# Editing a minibinder against a thioredoxin domain-containing protein from Chloroflexota

Target sequence: MDAVIPIGEAAPDVSLPDLVGRPHRLSHFRRRVVVVNFWSAECPHAARVDEEIHKLCCEWGDRVVWVSIASNANESLDLLRSVAAERALPLVLLDRNHQAADLFGAVTTPHLYVLDAQGILRYQGAFDDVTFRQKTPTRHYLAEAVAAVLAGKLPDPAQTPPYGCTIVRY

Starting binder sequence: MSFFDFFKKKLSPKEYEKYYKIIRKQLERIEKTGLLDEMSDRELFELFNYGQVLKYQVRDEDPKLYKKFEKLKKEFLKLF

Here is the predicted structure of the unmutated complex.
Amino acid sequence: MDAVIPIGEAAPDVSLPDLVGRPHRLSHFRRRVVVVNFWSAECPHAARVDEEIHKLCCEWGDRVVWVSIASNANESLDLLRSVAAERALPLVLLDRNHQAADLFGAVTTPHLYVLDAQGILRYQGAFDDVTFRQKTPTRHYLAEAVAAVLAGKLPDPAQTPPYGCTIVRY
Amino acid sequence: MSFFDFFKKKLSPKEYEKYYKIIRKQLERIEKTGLLDEMSDRELFELFNYGQVLKYQVRDEDPKLYKKFEKLKKEFLKLF
């Protein structure tokens, strides 16, 4: 896998509008661990992961910020708003020109990135090792990575292949 | 060209119909022959993703083909 941002390097400080047009910059969330998820309202892989991250956020509390980035070209703003509200997603940012996806090297939804409190990329890849054949995870990559970073440790693995729906560019 | 690079270029209407037929034939072969057990996780990932991405790309331009792709998605998921 050709990572655009090496593990241990600062993540791009993107500035993107939310679903009502208010700008957000990732550096605003310094001092907290940031989970960035490249996300789709219609992808079933994203739907499953949304539910699981919601559970994890109850455990993490205010120490972790969960940010979803909608990069698919063909999901209307009305659809994004409706699904974000239905799933109680705390923050969804618009990336319809794929600027953030290209800067991060994101290729699927979901595609997860964990930034430490200083904005350094510590993990990127899949949420877990669930596949069509393996419906029960044996590895909880995102949860393990966030736990490691919260404990002042480095995730292992620091990188996994993402698994989800390919980002729609047209 | 990498798997993901394929989707960076917009396809013609005839190309969307062509790939629908290719995916449908592969799914029929899997169902008829039991080849599912021989396919790798990567092959299943790619087959699913071809159908899903193309489905979304044609949704507004060819609603009938969109519905055909949506049926293929449901048939694929029933395999598991």

All structures and binding effects described here are predicted by computation rather than measured in a laboratory.

## Step 1: K8R

The starting design is the first reference. Its Lys8, in helix 1, lies against the like-charged target Arg169 and makes a backbone hydrogen bond to Tyr170. For the K8R variant, binding probably persists about unchanged. Arginine keeps these contacts and adds a salt bridge to target Asp102, a gain perhaps offset by the nearby positive charge. The reference stays.

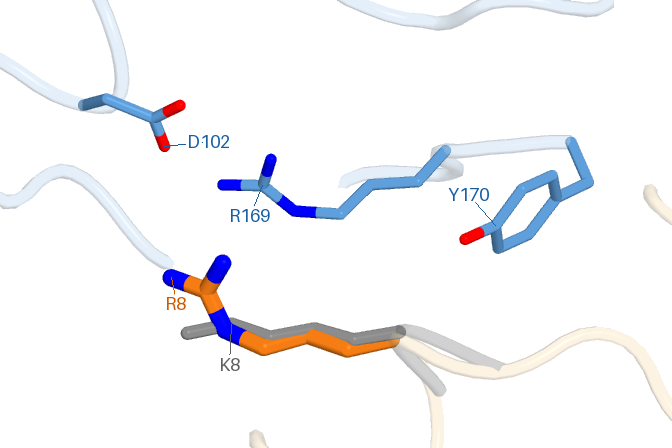
K8R, with the old side chain in gray, the new one in orange, and target Asp102, Arg169 and Tyr170 in blue. The close-ups each come from a single predicted structure, whose polar contacts are dashed; only those that persist from model to model count as bonds in the text.

## Step 2: F48R

Binder Phe48, in helix 3, rests against target Phe132. F48R appears inconsequential for predicted binding. Arginine still meets Phe132, and its long stem and flat guanidinium group may stand in for the ring. The edit is not kept.

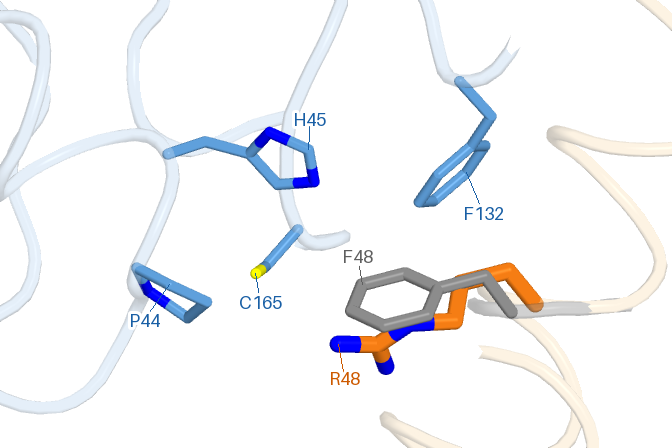
F48R beside target Pro44, His45, Phe132 and Cys165.

## Step 3: F3D

Binder Phe3, in helix 1, only grazes target Thr166. The predicted effect of F3D on binding is strongly negative. Aspartate makes no lasting target contact, the binder repositions, and its Phe4 and Val53 both leave Thr166. Phe3 may therefore support the binder's own structure in a way that a small, charged residue cannot. The edit is dropped.

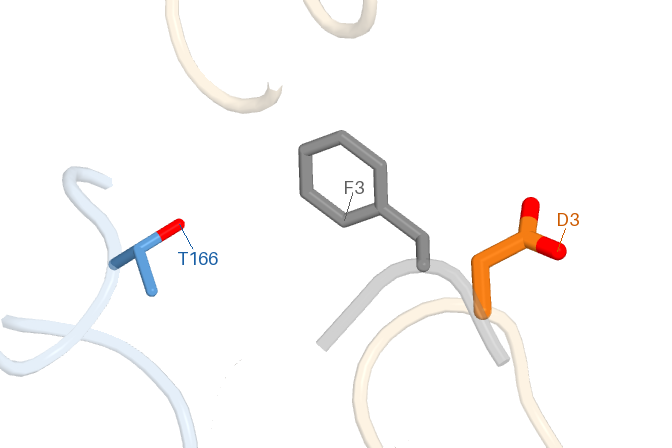
F3D near target Thr166.

## Step 4: D41N/L44Y

In binder helix 3, Asp41 touches target Thr131 and forms a salt bridge with Arg133, while Leu44 leans on that same arginine. D41N/L44Y presumably makes the binder far inferior to the reference. No reliable binding arrangement emerges, and the pair is discarded. Removing the charge or crowding Arg133 with a ring could be responsible, but the two cannot be separated.

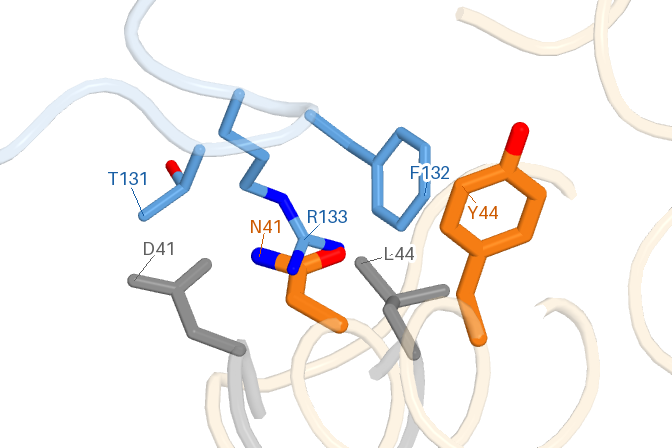
D41N/L44Y, superimposed on the earlier design's pose, with target Thr131, Phe132 and Arg133.

## Step 5: F7A/F76I

Binder Phe7, in helix 1, sits against target Thr166, and Phe76, in helix 4, against target Phe132. The predicted verdict on F7A/F76I is a severely impaired binder. Ile76 still reaches Phe132, but Ala7 only skims the target, and binder Arg59 loses its salt bridge to target Glu42. Giving up aromatic bulk plausibly loosens the interface or the binder's core, though neither edit can be singled out. Both are dropped.

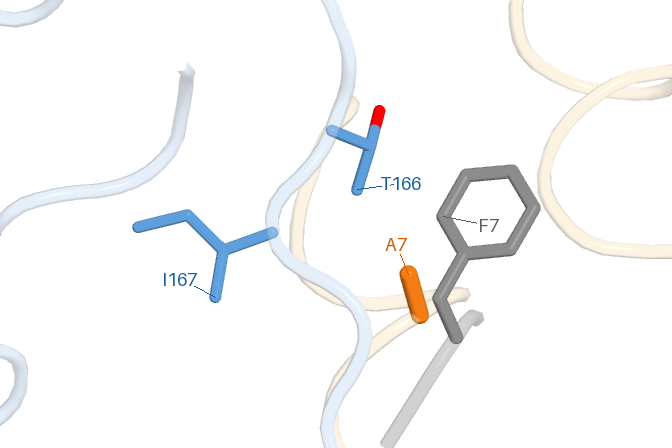
F7A with target Thr166 and Ile167.

## Step 6: L36D/N49D

Binder Leu36, in a loop, makes a backbone hydrogen bond to target Arg133. Asn49, in helix 3, touches target Cys165 and hydrogen-bonds to the Gly164 and Thr166 backbone and the Thr166 side chain. The binder bearing L36D/N49D is expected to stick far worse than the reference. Its placement is uncertain, and neither edit is kept. Aspartate lacks both leucine's hydrophobic bulk and asparagine's hydrogen-bond donor, so either change could contribute.

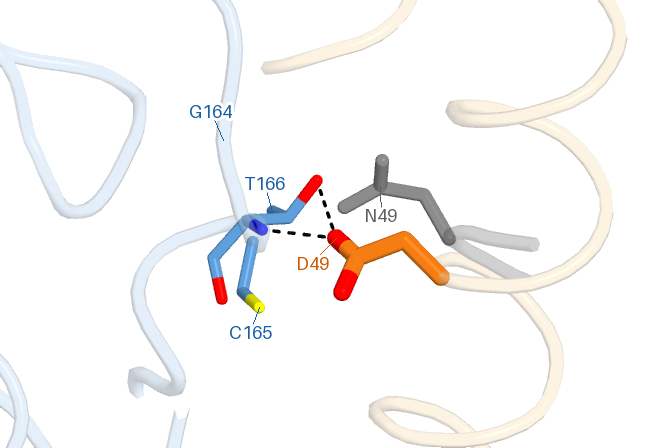
N49D with target Gly164, Cys165 and Thr166.

## Step 7: L44M

Binder Leu44 lies along target Arg133. For the L44M variant, binding probably deteriorates. Methionine retains that contact, while binder Tyr56 trades its backbone hydrogen bond to target Asn74 for simple packing. The same trade accompanies the neutral F48R, so the contacts do not explain the decline. Leucine stays.

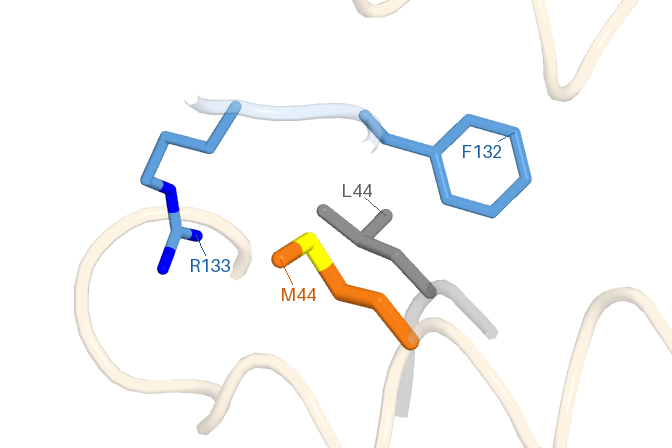
L44M with target Phe132 and Arg133.

## Step 8: K9L/N49H

Binder Lys9, in a loop, brushes target Tyr170, and Asn49 bonds to the target's Gly164–Thr166 stretch. K9L/N49H appears highly detrimental to predicted binding. The model cannot place this variant dependably. Histidine's ring may fail to reproduce the amide's hydrogen-bond geometry, although a contribution from K9L cannot be excluded. The reference is unchanged.

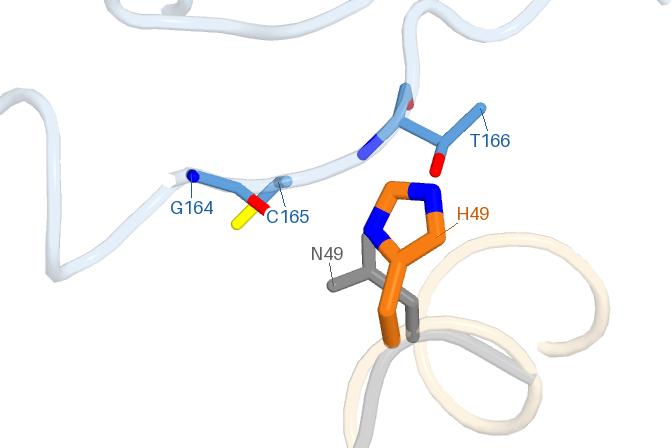
N49H, superimposed on the earlier design's pose, with target Gly164, Cys165 and Thr166.

## Step 9: K8E

Binder Lys8 contacts target Arg169 and Tyr170, and this edit reverses its charge. The predicted effect of K8E on binding is negative. Although opposite in charge to Arg169, glutamate hardly reaches it, and the backbone bond to Tyr170 disappears. The longer lysine and arginine seem to pack better here, and target Asp102 may repel an acid. The edit is dropped.

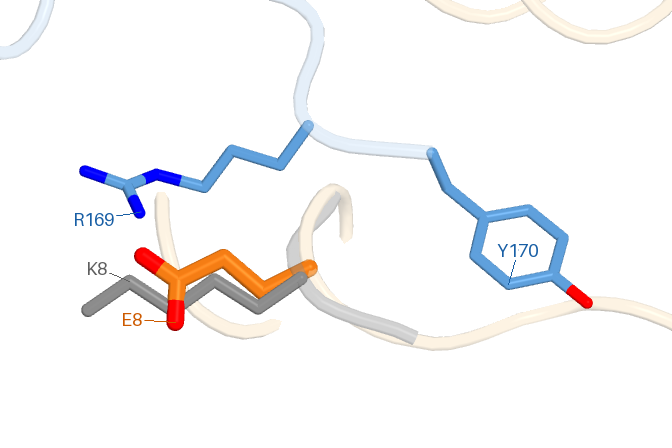
K8E with target Arg169 and Tyr170.

## Step 10: N49W/Q57Y

In binder helix 3, Asn49 hydrogen-bonds to target Gly164 and Thr166, while Gln57 lightly contacts target Asn74, Val168 and Tyr170. N49W/Q57Y presumably leaves the binder far inferior to the reference. No trustworthy complex is obtained. Tryptophan is probably too large for a site so close to the target backbone, but its effect is not separated from that of Q57Y. Neither is carried forward.

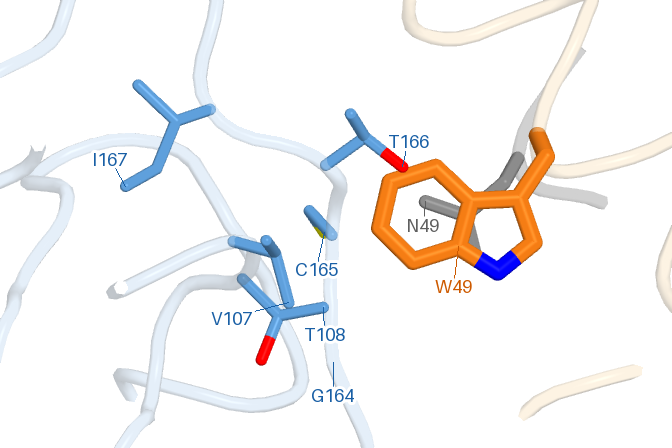
N49W, superimposed on the earlier design's pose, with target Val107, Thr108 and Gly164 through Ile167.

## Step 11: F45Y

Binder Phe45, in helix 3, nestles against target Tyr163 and Gly164. The computed verdict on F45Y is an impaired binder. Tyrosine keeps the packing and adds a hydrogen bond to the Gly164 backbone, while binder Asp41 gains bonds to target Phe132, Arg133 and Tyr163. These gains do not account for the outcome, though stripping water from polar groups may cost more than the bonds return. Phenylalanine stays.

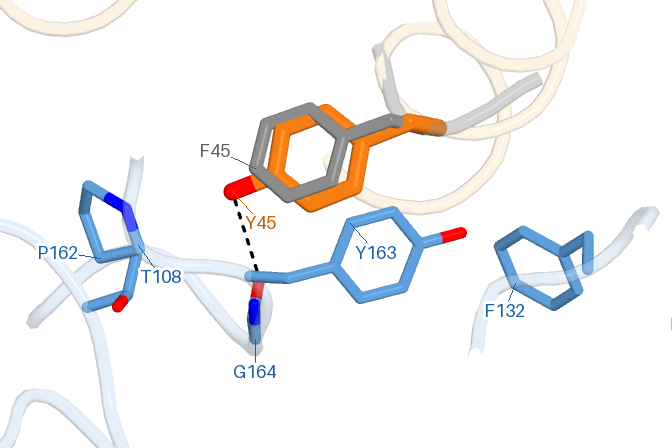
F45Y with target Thr108, Phe132, Pro162, Tyr163 and Gly164.

## Step 12: F4Y

Binder Phe4, in helix 1, covers target Val107, Thr108 and Thr166. The binder bearing F4Y is predicted to stick better than the reference. Tyrosine touches the same residues, so no new contact explains the gain. Its hydroxyl may simply suit a partly polar, threonine-lined patch while the ring preserves the fit. The F4Y variant becomes the reference.

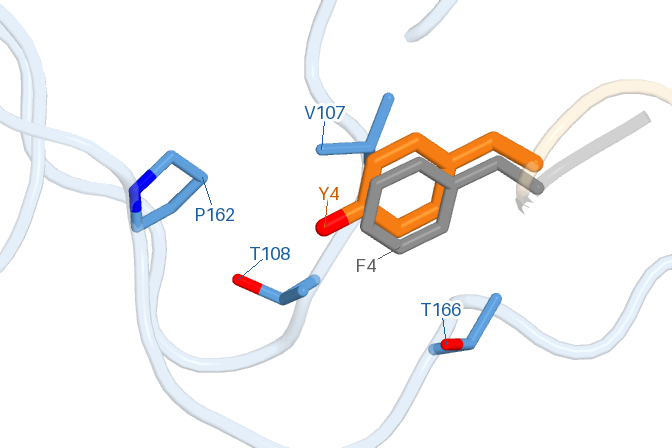
F4Y with target Val107, Thr108, Pro162 and Thr166.

## Step 13: N49D

Binder Asn49, hydrogen-bonded to target Gly164 and Thr166, is now edited alone. For the N49D variant, binding probably deteriorates sharply. Aspartate holds on to Thr166 but loses Gly164 and Cys165, and the binder settles differently, without the bond from Lys8 to target Tyr170.

The two side chains have nearly the same shape, so the likely cause is chemical: an amide can donate a hydrogen bond to a backbone carbonyl, whereas a carboxylate cannot and is costly to bury. This edit could by itself account for the result of step 6. Asparagine stays.

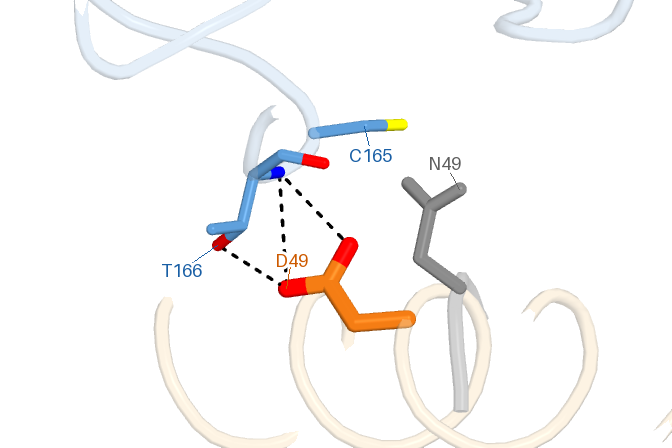
N49D, with the old binder superimposed on the new pose, beside target Cys165 and Thr166.

## Step 14: D41E/K78G

Binder Asp41 lies at target Thr131, near Arg133, while Lys78, in helix 4, has no persistent target contact. D41E/K78G appears strongly detrimental to predicted binding. The binder moves, and Glu41 meets target Phe132 and Tyr163 instead. Binder Leu44 leaves Arg133, and Asn49 loses its bond to the Thr166 side chain. The longer acid may displace helix 3, or glycine may destabilize helix 4. The cause is unresolved, and both edits are dropped.

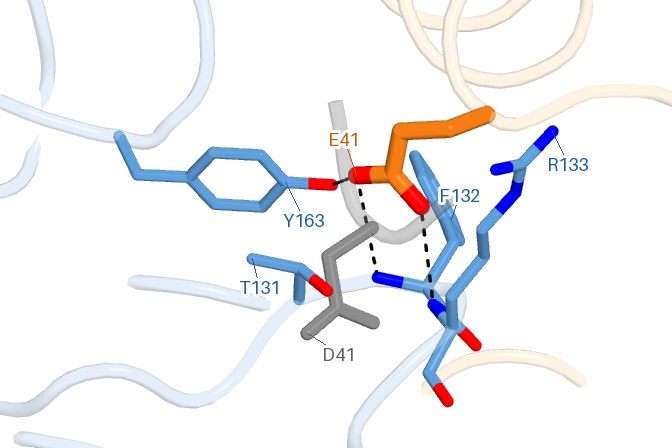
D41E, with the old binder superimposed on the new pose, beside target Thr131, Phe132, Arg133 and Tyr163.

## Step 15: K8R/Q52Y

Binder Lys8 contacts target Arg169 and Tyr170, and Gln52, in helix 3, only just reaches target Cys165. The predicted effect of K8R/Q52Y on binding is positive. Arg8 again pairs with target Asp102, and Tyr52 lays its ring against target Cys43 and Cys165, whose sulfur-containing side chains suit an aromatic partner. Since K8R was neutral in step 1, Q52Y is the likelier source of the gain, but it is never tested alone. Both edits join F4Y in the new reference.

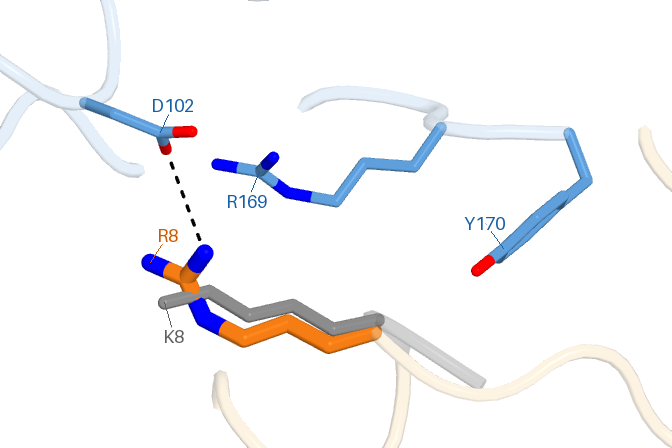
K8R with target Asp102, Arg169 and Tyr170.

## Step 16: D41E/F45Y

In this reference, binder Asp41 touches and hydrogen-bonds to target Thr131, and Phe45 rests against target Tyr163. D41E/F45Y presumably puts the binder on par with the reference. Glu41 keeps Thr131 and reaches target Arg133, including its backbone, while Tyr45 bonds to the Gly164 backbone. Both edits appeared earlier in variants predicted to be weaker, so they may compensate for each other or depend on their surroundings. They are not kept.

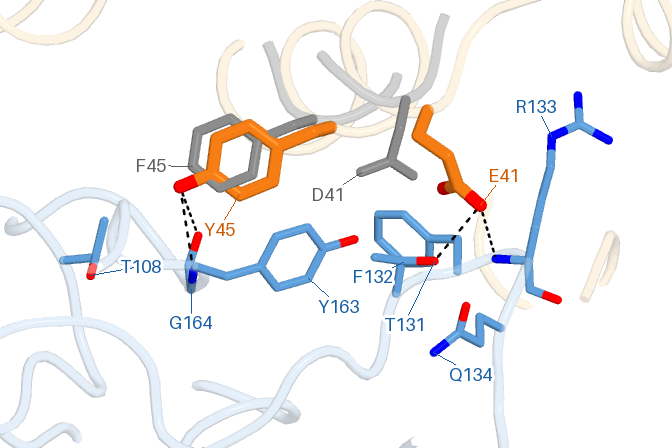
D41E/F45Y with target Thr108, Thr131 through Gln134, Tyr163 and Gly164.

## The final design

The best design carries F4Y/K8R/Q52Y. It is predicted to bind far better than the starting design, and its interface is modelled with confidence.

Final binder sequence: MSFYDFFRKKLSPKEYEKYYKIIRKQLERIEKTGLLDEMSDRELFELFNYGYVLKYQVRDEDPKLYKKFEKLKKEFLKLF

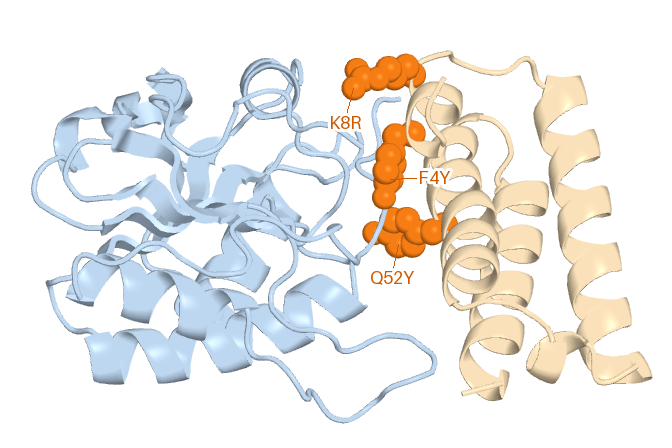
The final complex, with the target in pale blue, the binder in pale orange and the side chains that differ from the start as orange spheres.

## What this target wants from a binder

The predictions favor a small, neutral amide at binder position 49, hydrogen-bonded to the target's Gly164–Thr166 loop. Every variant that replaces this asparagine fares far worse. Around it, they favor aromatic rings: Tyr4 over target Val107, Thr108 and Thr166, Phe7 against Thr166, Phe45 against Tyr163, and probably Tyr52 against Cys43 and Cys165. Binder Phe48, Phe76 and Phe80 surround target Phe132, although position 48 also accepts arginine.

Elsewhere, the models favor a long, basic side chain at binder position 8, near target Asp102 and Arg169, and leucine at 44 against Arg133. They retain an acid at 41 beside Thr131. Binder Tyr56 and Arg59 also engage target Glu42, but alternatives there are untested.

The predictions argue against acids at binder positions 3, 8 and 49, methionine at 44, and shrinking Phe7 and Phe76 together. They also caution against judging an edit by its contacts alone, since an added hydrogen bond need not help and a residue that scarcely meets the target can still matter greatly.